# Side-chain swaps in a minibinder against an NlpC/P60 protein

The target is an NlpC/P60 domain-containing protein from Candidatus Woesearchaeota.

Target sequence: MIQPKPIAQEHCTGCAVACVASACGISYAAALKLFTHQEHAGFRGYYCPEVVAALQKAGLRYAWRKVTGKNRALLRKEGAIVFVGSSTRYPLGHFLLKTRKGWMNIPAIGDVRAGFCSRLPGKAQWVIYPQGALG

Starting binder: MTFKEKTEIHRQTMKEIAKGKGIESIAVQQQILKDLSALGASIDNLSIEIANSSISDEEKEEHVIALQNILKDSRKLADQSYAMIDRLQ

A model of the two together, with the target as the first chain:
Amino acid sequence: MIQPKPIAQEHCTGCAVACVASACGISYAAALKLFTHQEHAGFRGYYCPEVVAALQKAGLRYAWRKVTGKNRALLRKEGAIVFVGSSTRYPLGHFLLKTRKGWMNIPAIGDVRAGFCSRLPGKAQWVIYPQGALG
Amino acid sequence: MTFKEKTEIHRQTMKEIAKGKGIESIAVQQQILKDLSALGASIDNLSIEIANSSISDEEKEEHVIALQNILKDSRKLADQSYAMIDRLQ
């Protein structure tokens, strides 16, 4: 597995696609093809089971769970993808990828909030986590 | 036309699409999904225009958030349309 690189999302609701692209070390376009309903990147976005299915097509075994006090350690796993819930600054919620540099914030097209952050920009609700080393 | 005015046009387009909400017709619900897809593409293009503009980062964030609120409604309607199609088969 190569170290994930930042992947800008190419659709306003494509943050999950960018997270998959980065986790797999492939282009955004290639990652989009892993999703059954590619068109959802443009107007709906994706839910955790769809993200897990896309990762599985790429040969990566992931699972997903609701974040609780008992499983918060999953948020520390490199390659974990977390969904933070809806907020004033992120009306749709947002998927972020855990990397060695912190949380990769993969914004909407040209979003000035882009970058790596040490803290999640909201409450972690769901975690999509590797069931082994990425690789 | 200002970004605020363009955003308002997209908001009105979303409102027009939503008029088909709850109509028990697979064809109507499929048309909603097509219209939502076109709206999303238009919003993507506006997001690019905003990103390339000379307005402040704070103003850019404000416009992006406004567009994301439209897309929040789009996601809700899309989920409802898929559910209706599944129910009607």

All structures and binding effects described here are computed predictions, not measurements.

## 1. Q68Y+S74T

Problem: In the starting binder, the initial reference, Gln68 rests against target Pro91 and Leu92, and Ser74 hydrogen-bonds to the target's Phe43 backbone. What does Q68Y+S74T do?

Solution: Predicted affinity is about unchanged, and the reference stays. Thr74 keeps the hydroxyl and its bond. Tyr68 bonds to the target's Cys12 backbone and touches Pro91 and Ala108, but both it and binder Leu71 lose target Leu92. Gains and losses may cancel.

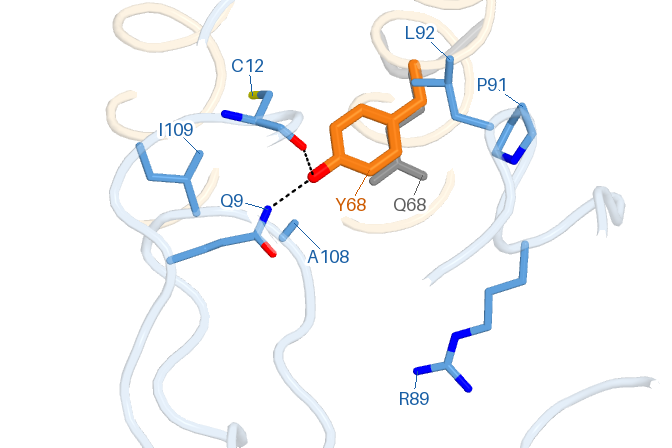
Q68Y near target Cys12, Pro91 and Ala108, with the old side chain gray, the new one orange and target residues blue. These views use one predicted model apiece and draw its polar contacts as dashes; the description keeps to bonds found in a majority of the models.

## 2. E61D+A78R

Problem: Binder Glu61 forms a salt bridge with target Arg89, while Ala78 lies against target Phe43 and Arg44. How does E61D+A78R fare?

Solution: Predicted affinity decreases sharply, and no reliable pose emerges. Aspartate may be too short for the bridge, or the new arginine may crowd and repel target Arg44.

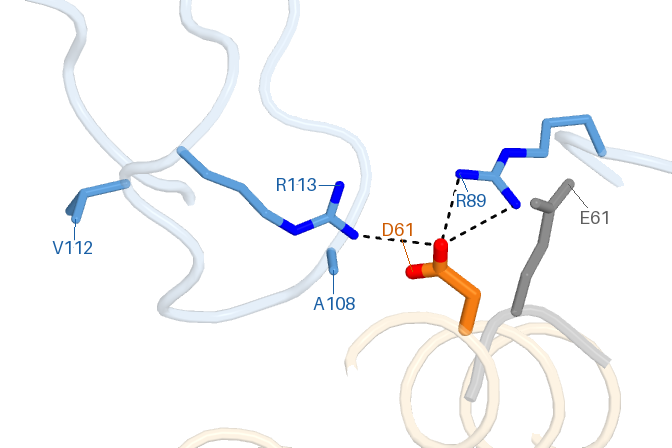
E61D beside target Arg89 and Arg113.

## 3. S37E+I65V

Problem: Binder Ser37 touches target Phe43, and Ile65 meets target Arg89 and Pro91. What follows from S37E+I65V?

Solution: This variant is predicted to bind better and becomes the reference. Glu37 and the smaller Val65 keep the same partners, so the contacts do not explain the gain.

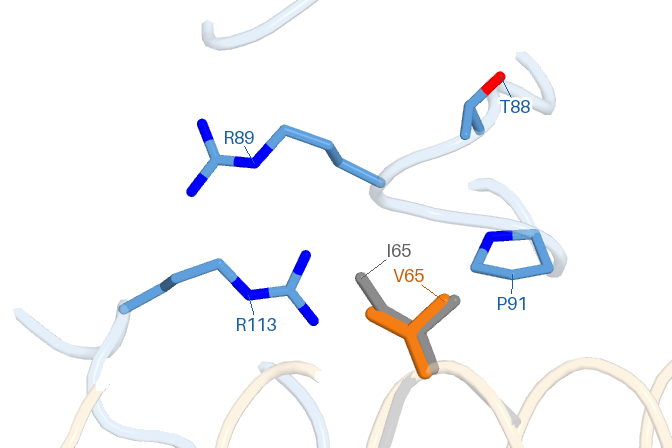
I65V beside target Arg89 and Pro91.

## 4. G40N+I43L

Problem: Binder Gly40 and Ile43 only graze target Gly42 and Cys12, respectively. Does G40N+I43L matter?

Solution: The pair is predicted to impair binding. The binder docks differently, with Asn40 hydrogen-bonded to target Tyr47 and Leu43 against target Phe43. Perhaps the original pose lacks room for asparagine.

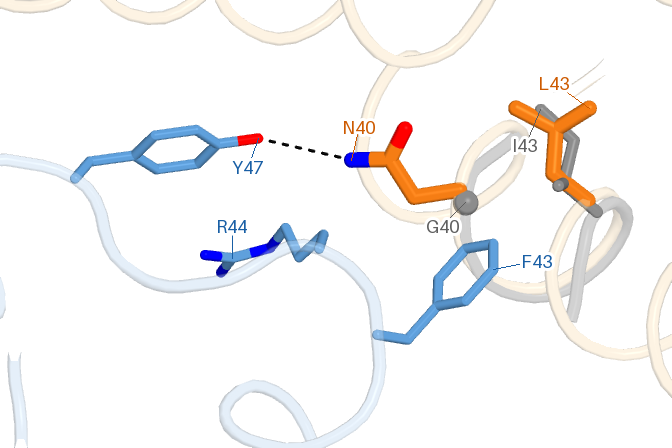
G40N+I43L near target Phe43 and Tyr47, with the old binder overlaid on the new pose.

## 5. Q68I+D79K

Problem: Binder Gln68 contacts target Pro91 and Leu92; Asp79 pairs with target Arg44 and hydrogen-bonds to Tyr47. What does Q68I+D79K change?

Solution: Predicted affinity decreases greatly. Ile68 keeps both partners and adds target Cys12, but Lys79 loses the bridge and hardly reaches target Tyr47. Binder Lys72 also loses a bond to target Ser86. Charge reversal beside the target arginine is the likeliest cause.

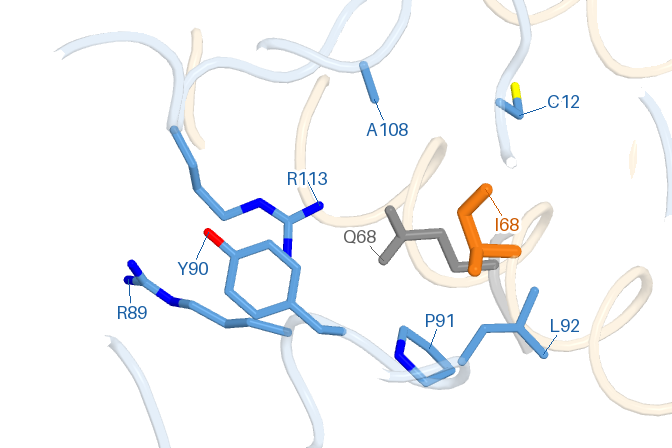
Q68I among target Cys12, Pro91 and Leu92.

## 6. D44P+A51F

Problem: Binder Asp44 touches target His11 and bonds to the Cys12 backbone, while Ala51 brushes target Gly110. How does D44P+A51F compare?

Solution: It is predicted to bind far worse. In a different pose, Pro44 meets target Phe43 and Phe51 meets target Pro6. Proline cannot make aspartate's bond and probably distorts the binder's second helix.

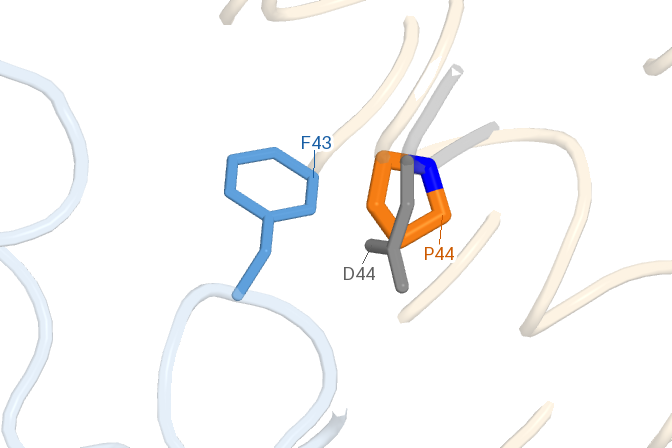
D44P near target Phe43, with the old binder overlaid on the new pose.

## 7. L71I+Y82R

Problem: Binder Leu71 covers target Cys12 and Thr13, and Tyr82 both touches and hydrogen-bonds to target His40. What happens with L71I+Y82R?

Solution: The swaps are predicted to be very harmful, leaving no dependable pose. Isoleucine's branch near the backbone may fit poorly, and arginine lacks the ring that lies against the target histidine.

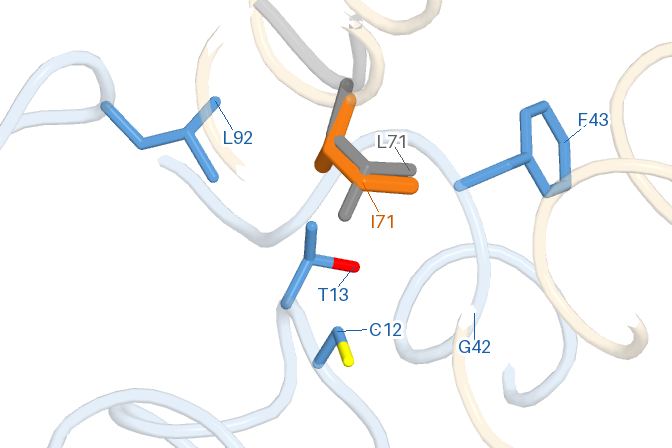
L71I near target Cys12 and Thr13, placed on the reference's pose.

## 8. D57S+S74Y

Problem: Binder Asp57 contacts target Val112, and Ser74 bonds to the target's Phe43 backbone. What is the effect of D57S+S74Y?

Solution: Predicted affinity decreases steeply. Ser57 bonds to target Asp111 and Arg113, while Tyr74 touches target Phe43 without the backbone bond. The pose shifts, separating binder Leu36 and Glu37 from that phenylalanine. The bulky tyrosine may act as a wedge.

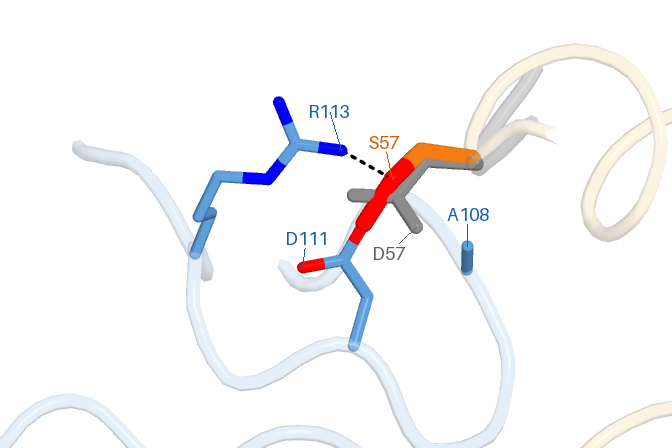
D57S near target Asp111 and Arg113, with the old binder overlaid on the new pose.

## 9. E37N+D79E

Problem: Binder Glu37 leans on target Phe43, and Asp79 engages target Arg44 and Tyr47. Where does E37N+D79E lead?

Solution: The variant is predicted to bind much worse. Asn37 keeps its partner, and Glu79 still bonds to target Tyr47, but the salt bridge disappears. The longer acid apparently misplaces its charge, though either swap could contribute.

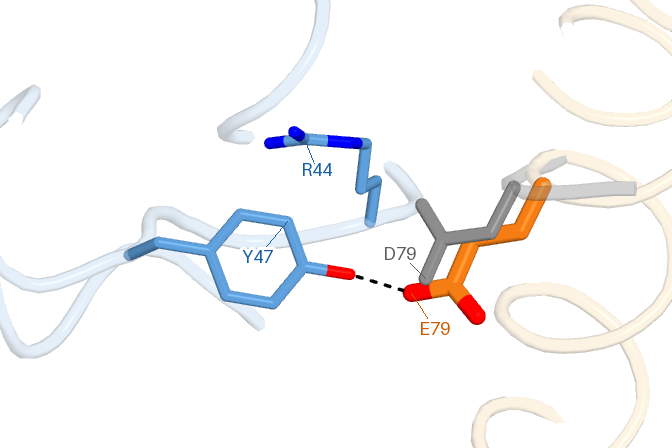
D79E beside target Arg44 and Tyr47.

## 10. L36M+L71Y

Problem: Binder Leu36 sits against target Phe43, and Leu71 against target Cys12 and Thr13. How does L36M+L71Y perform?

Solution: It is predicted to impair binding severely. With no trustworthy pose, the cause is uncertain, but tyrosine may be too large for the space Leu71 fills.

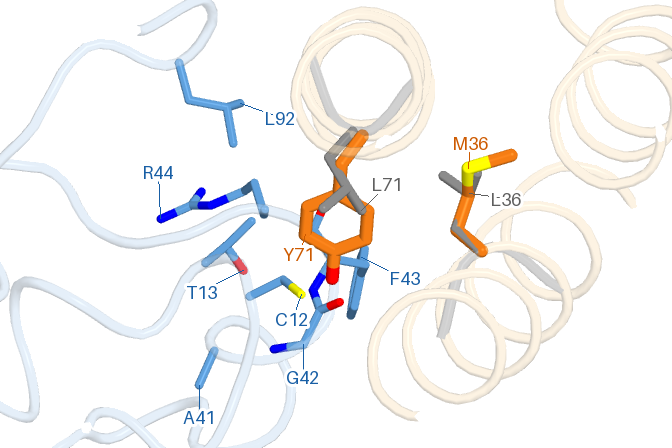
L36M+L71Y near target Cys12, Thr13 and Phe43, placed on the reference's pose.

## 11. L71T+R75A

Problem: Binder Leu71 touches target Cys12 and Thr13; one turn along, Arg75 bonds to the backbones of target Arg44 and Leu92. What does L71T+R75A do?

Solution: Predicted affinity decreases greatly, and the binder finds no convincing placement. The shorter side chains probably sacrifice both nonpolar contact and backbone bonds.

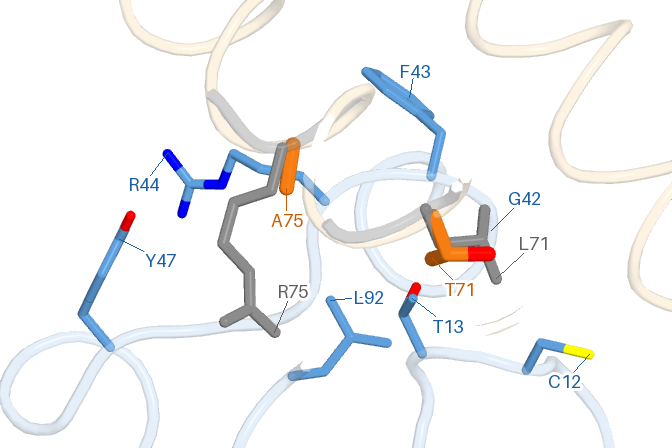
L71T+R75A near target Cys12, Arg44 and Leu92, placed on the reference's pose.

## 12. I43L+N69M

Problem: Binder Ile43 skims target Cys12, and Asn69 touches target Pro91. What comes of I43L+N69M?

Solution: The swaps are predicted to improve binding, and both enter the reference. Each keeps its partner. Binder Leu71 gains target Phe43, while binder Gln68 and Lys72 lose target Leu92 and Pro91, respectively. Methionine may suit the nonpolar proline ring, though neither swap is isolated. The result also points toward G40N as the trouble in variant 4.

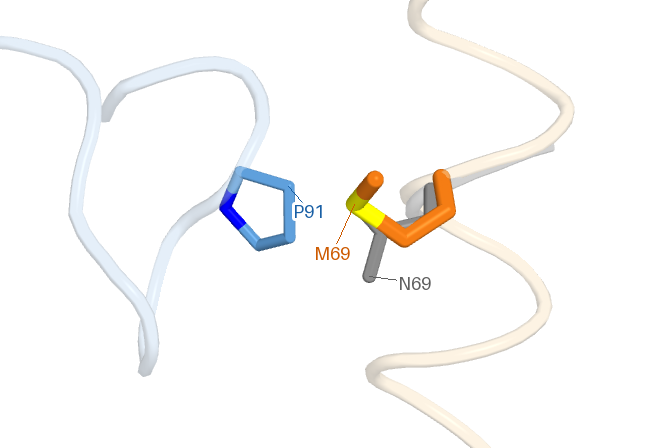
N69M beside target Pro91.

## 13. D57F+A78F

Problem: Binder Asp57 meets target Val112, and Ala78 adjoins target Phe43 and Arg44. How does D57F+A78F fare?

Solution: It is predicted to bind far worse. Phe57 moves to target Pro107, Ile109 and Asp111, and Phe78 adds target His40. Other contacts form, but binder Leu36, Ser47 and Leu71 each lose one, suggesting that the rings disturb the existing fit.

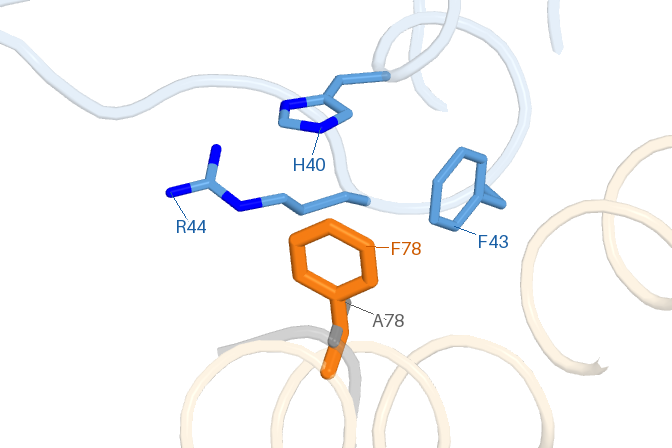
A78F among target His40, Phe43 and Arg44.

## 14. A51R+R75F

Problem: Binder Ala51 scarcely reaches target Gly110, while Arg75 lies along target Arg44 and bonds to the Leu92 backbone. What follows from A51R+R75F?

Solution: The pair is predicted to be strongly harmful. Arg51 contacts target Gly110 and Val112. Phe75 touches target Arg44, Tyr47 and Leu92 but cannot make the backbone bond, a plausible cause. Binder Ala78 also loses target Arg44.

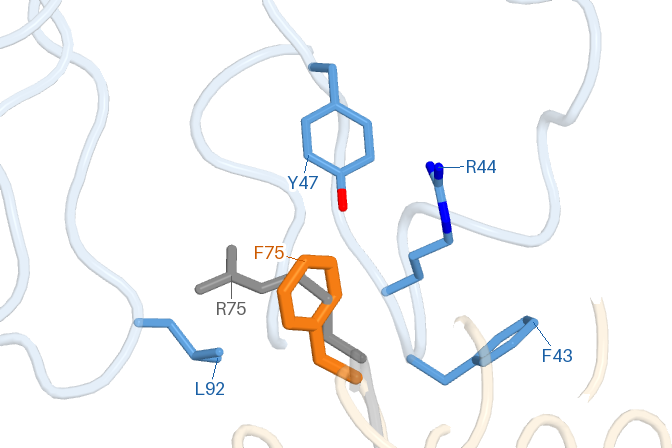
R75F among target Arg44, Tyr47 and Leu92.

## 15. D44E+L71I

Problem: Binder Asp44 engages target His11 and the Cys12 backbone, and Leu71 touches target Cys12, Thr13 and Phe43. What does D44E+L71I change?

Solution: Predicted affinity decreases sharply. Glu44 holds no lasting contact, Ile71 trades target Cys12 and Thr13 for Leu92, and binder Arg75 loses its backbone bond. Charge and hydrophobicity are preserved, so length and branching seem decisive.

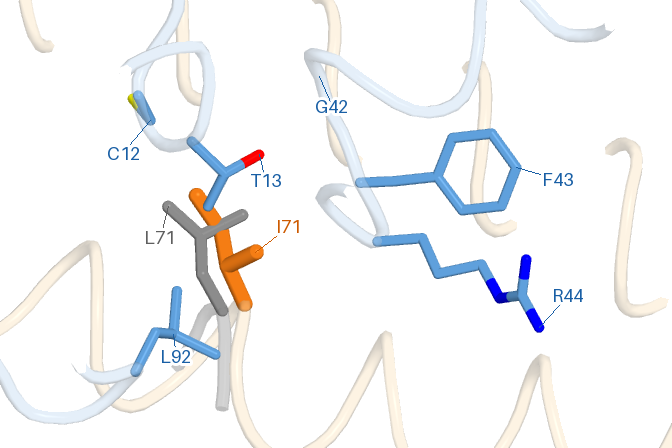
L71I among target Cys12, Thr13, Phe43 and Leu92.

## 16. E37N+S74V

Problem: Binder Glu37 touches target Glu39 and Phe43, and Ser74 bonds to that phenylalanine's backbone. How does E37N+S74V compare?

Solution: This variant is predicted to bind worse. Both new residues touch target Phe43, but Asn37 loses target Glu39, and Val74 lacks the bonding hydroxyl that threonine retains in variant 1. Either loss may matter.

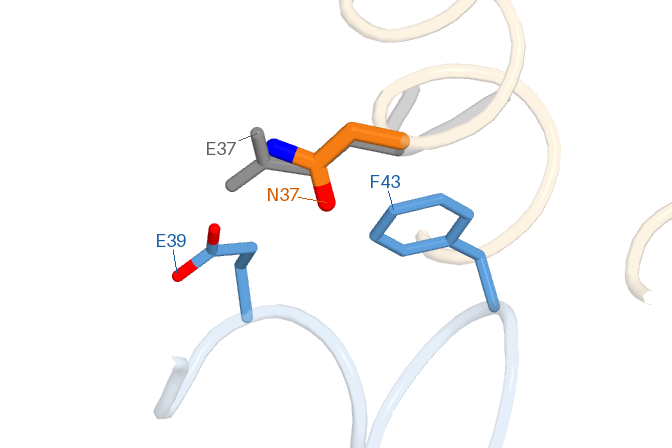
E37N beside target Glu39 and Phe43.

## 17. E61T+A78L

Problem: Binder Glu61 forms salt bridges with target Arg89 and Arg113, and Ala78 rests on target Phe43 and Arg44. What happens with E61T+A78L?

Solution: The swaps are predicted to impair binding greatly, and the pose is unresolved. Threonine cannot form the bridges, and leucine may overfill the alanine's space.

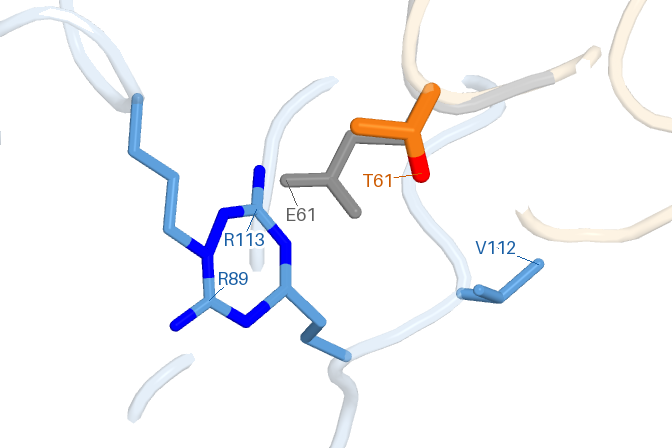
E61T near target Arg89 and Arg113, placed on the reference's pose.

## 18. R75K+D79E

Problem: Binder Arg75 bonds to the target's Leu92 backbone, and Asp79 to target Arg44 and Tyr47. What is the effect of R75K+D79E?

Solution: Predicted affinity decreases steeply. The binder settles differently, with Lys75 against target Tyr47 and Phe83, and Glu79 bonded to target Trp126. Keeping the charges appears insufficient without the original side-chain geometry.

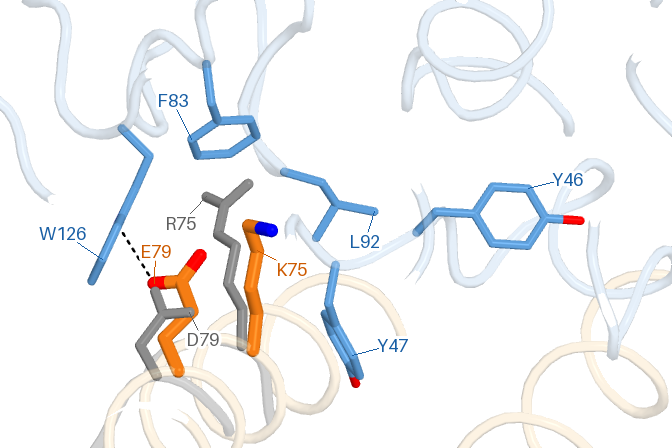
R75K+D79E near target Tyr47, Phe83 and Trp126, with the old binder overlaid on the new pose.

## What the predictions favor

The best design is variant 12, which carries S37E+I43L+I65V+N69M and is predicted to bind better than the start.

Final binder: MTFKEKTEIHRQTMKEIAKGKGIESIAVQQQILKDLEALGASLDNLSIEIANSSISDEEKEEHVVALQMILKDSRKLADQSYAMIDRLQ

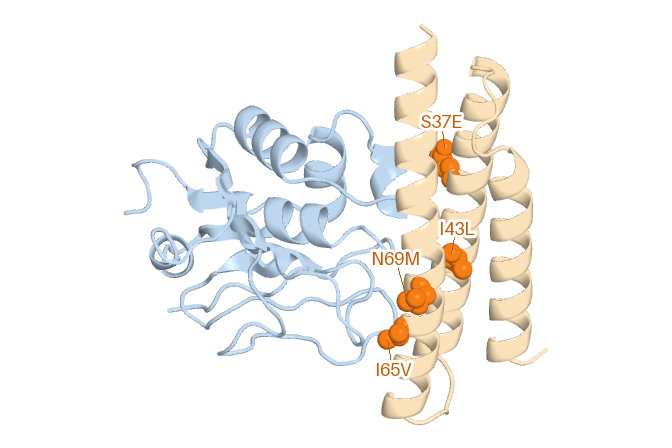
The final complex, with the target pale blue, the binder pale orange and side chains that differ from the start as orange spheres.

The binder's third helix carries most of the modelled interface. There the predictions favor Leu71 over target Cys12, Thr13 and Phe43, a small hydroxyl side chain at 74, Arg75 for the target's Leu92 backbone, a compact Ala78, and Tyr82 against target His40. Binder Val65 and Met69 offer nonpolar surfaces to target Pro91, while Leu36 and Glu37 on the second helix meet target Phe43.

Acid length appears to matter: the predictions favor binder Asp44 at the target's Cys12 backbone, Glu61 at target Arg89 and Arg113, and Asp79 at target Arg44 and Tyr47.

Because the swaps come in pairs, these preferences are inferences. The predictions argue against resizing those three acids, reversing the charge at binder position 79, adding bulky groups at 74 or 78, or replacing Leu71 or Arg75, even with close chemical relatives.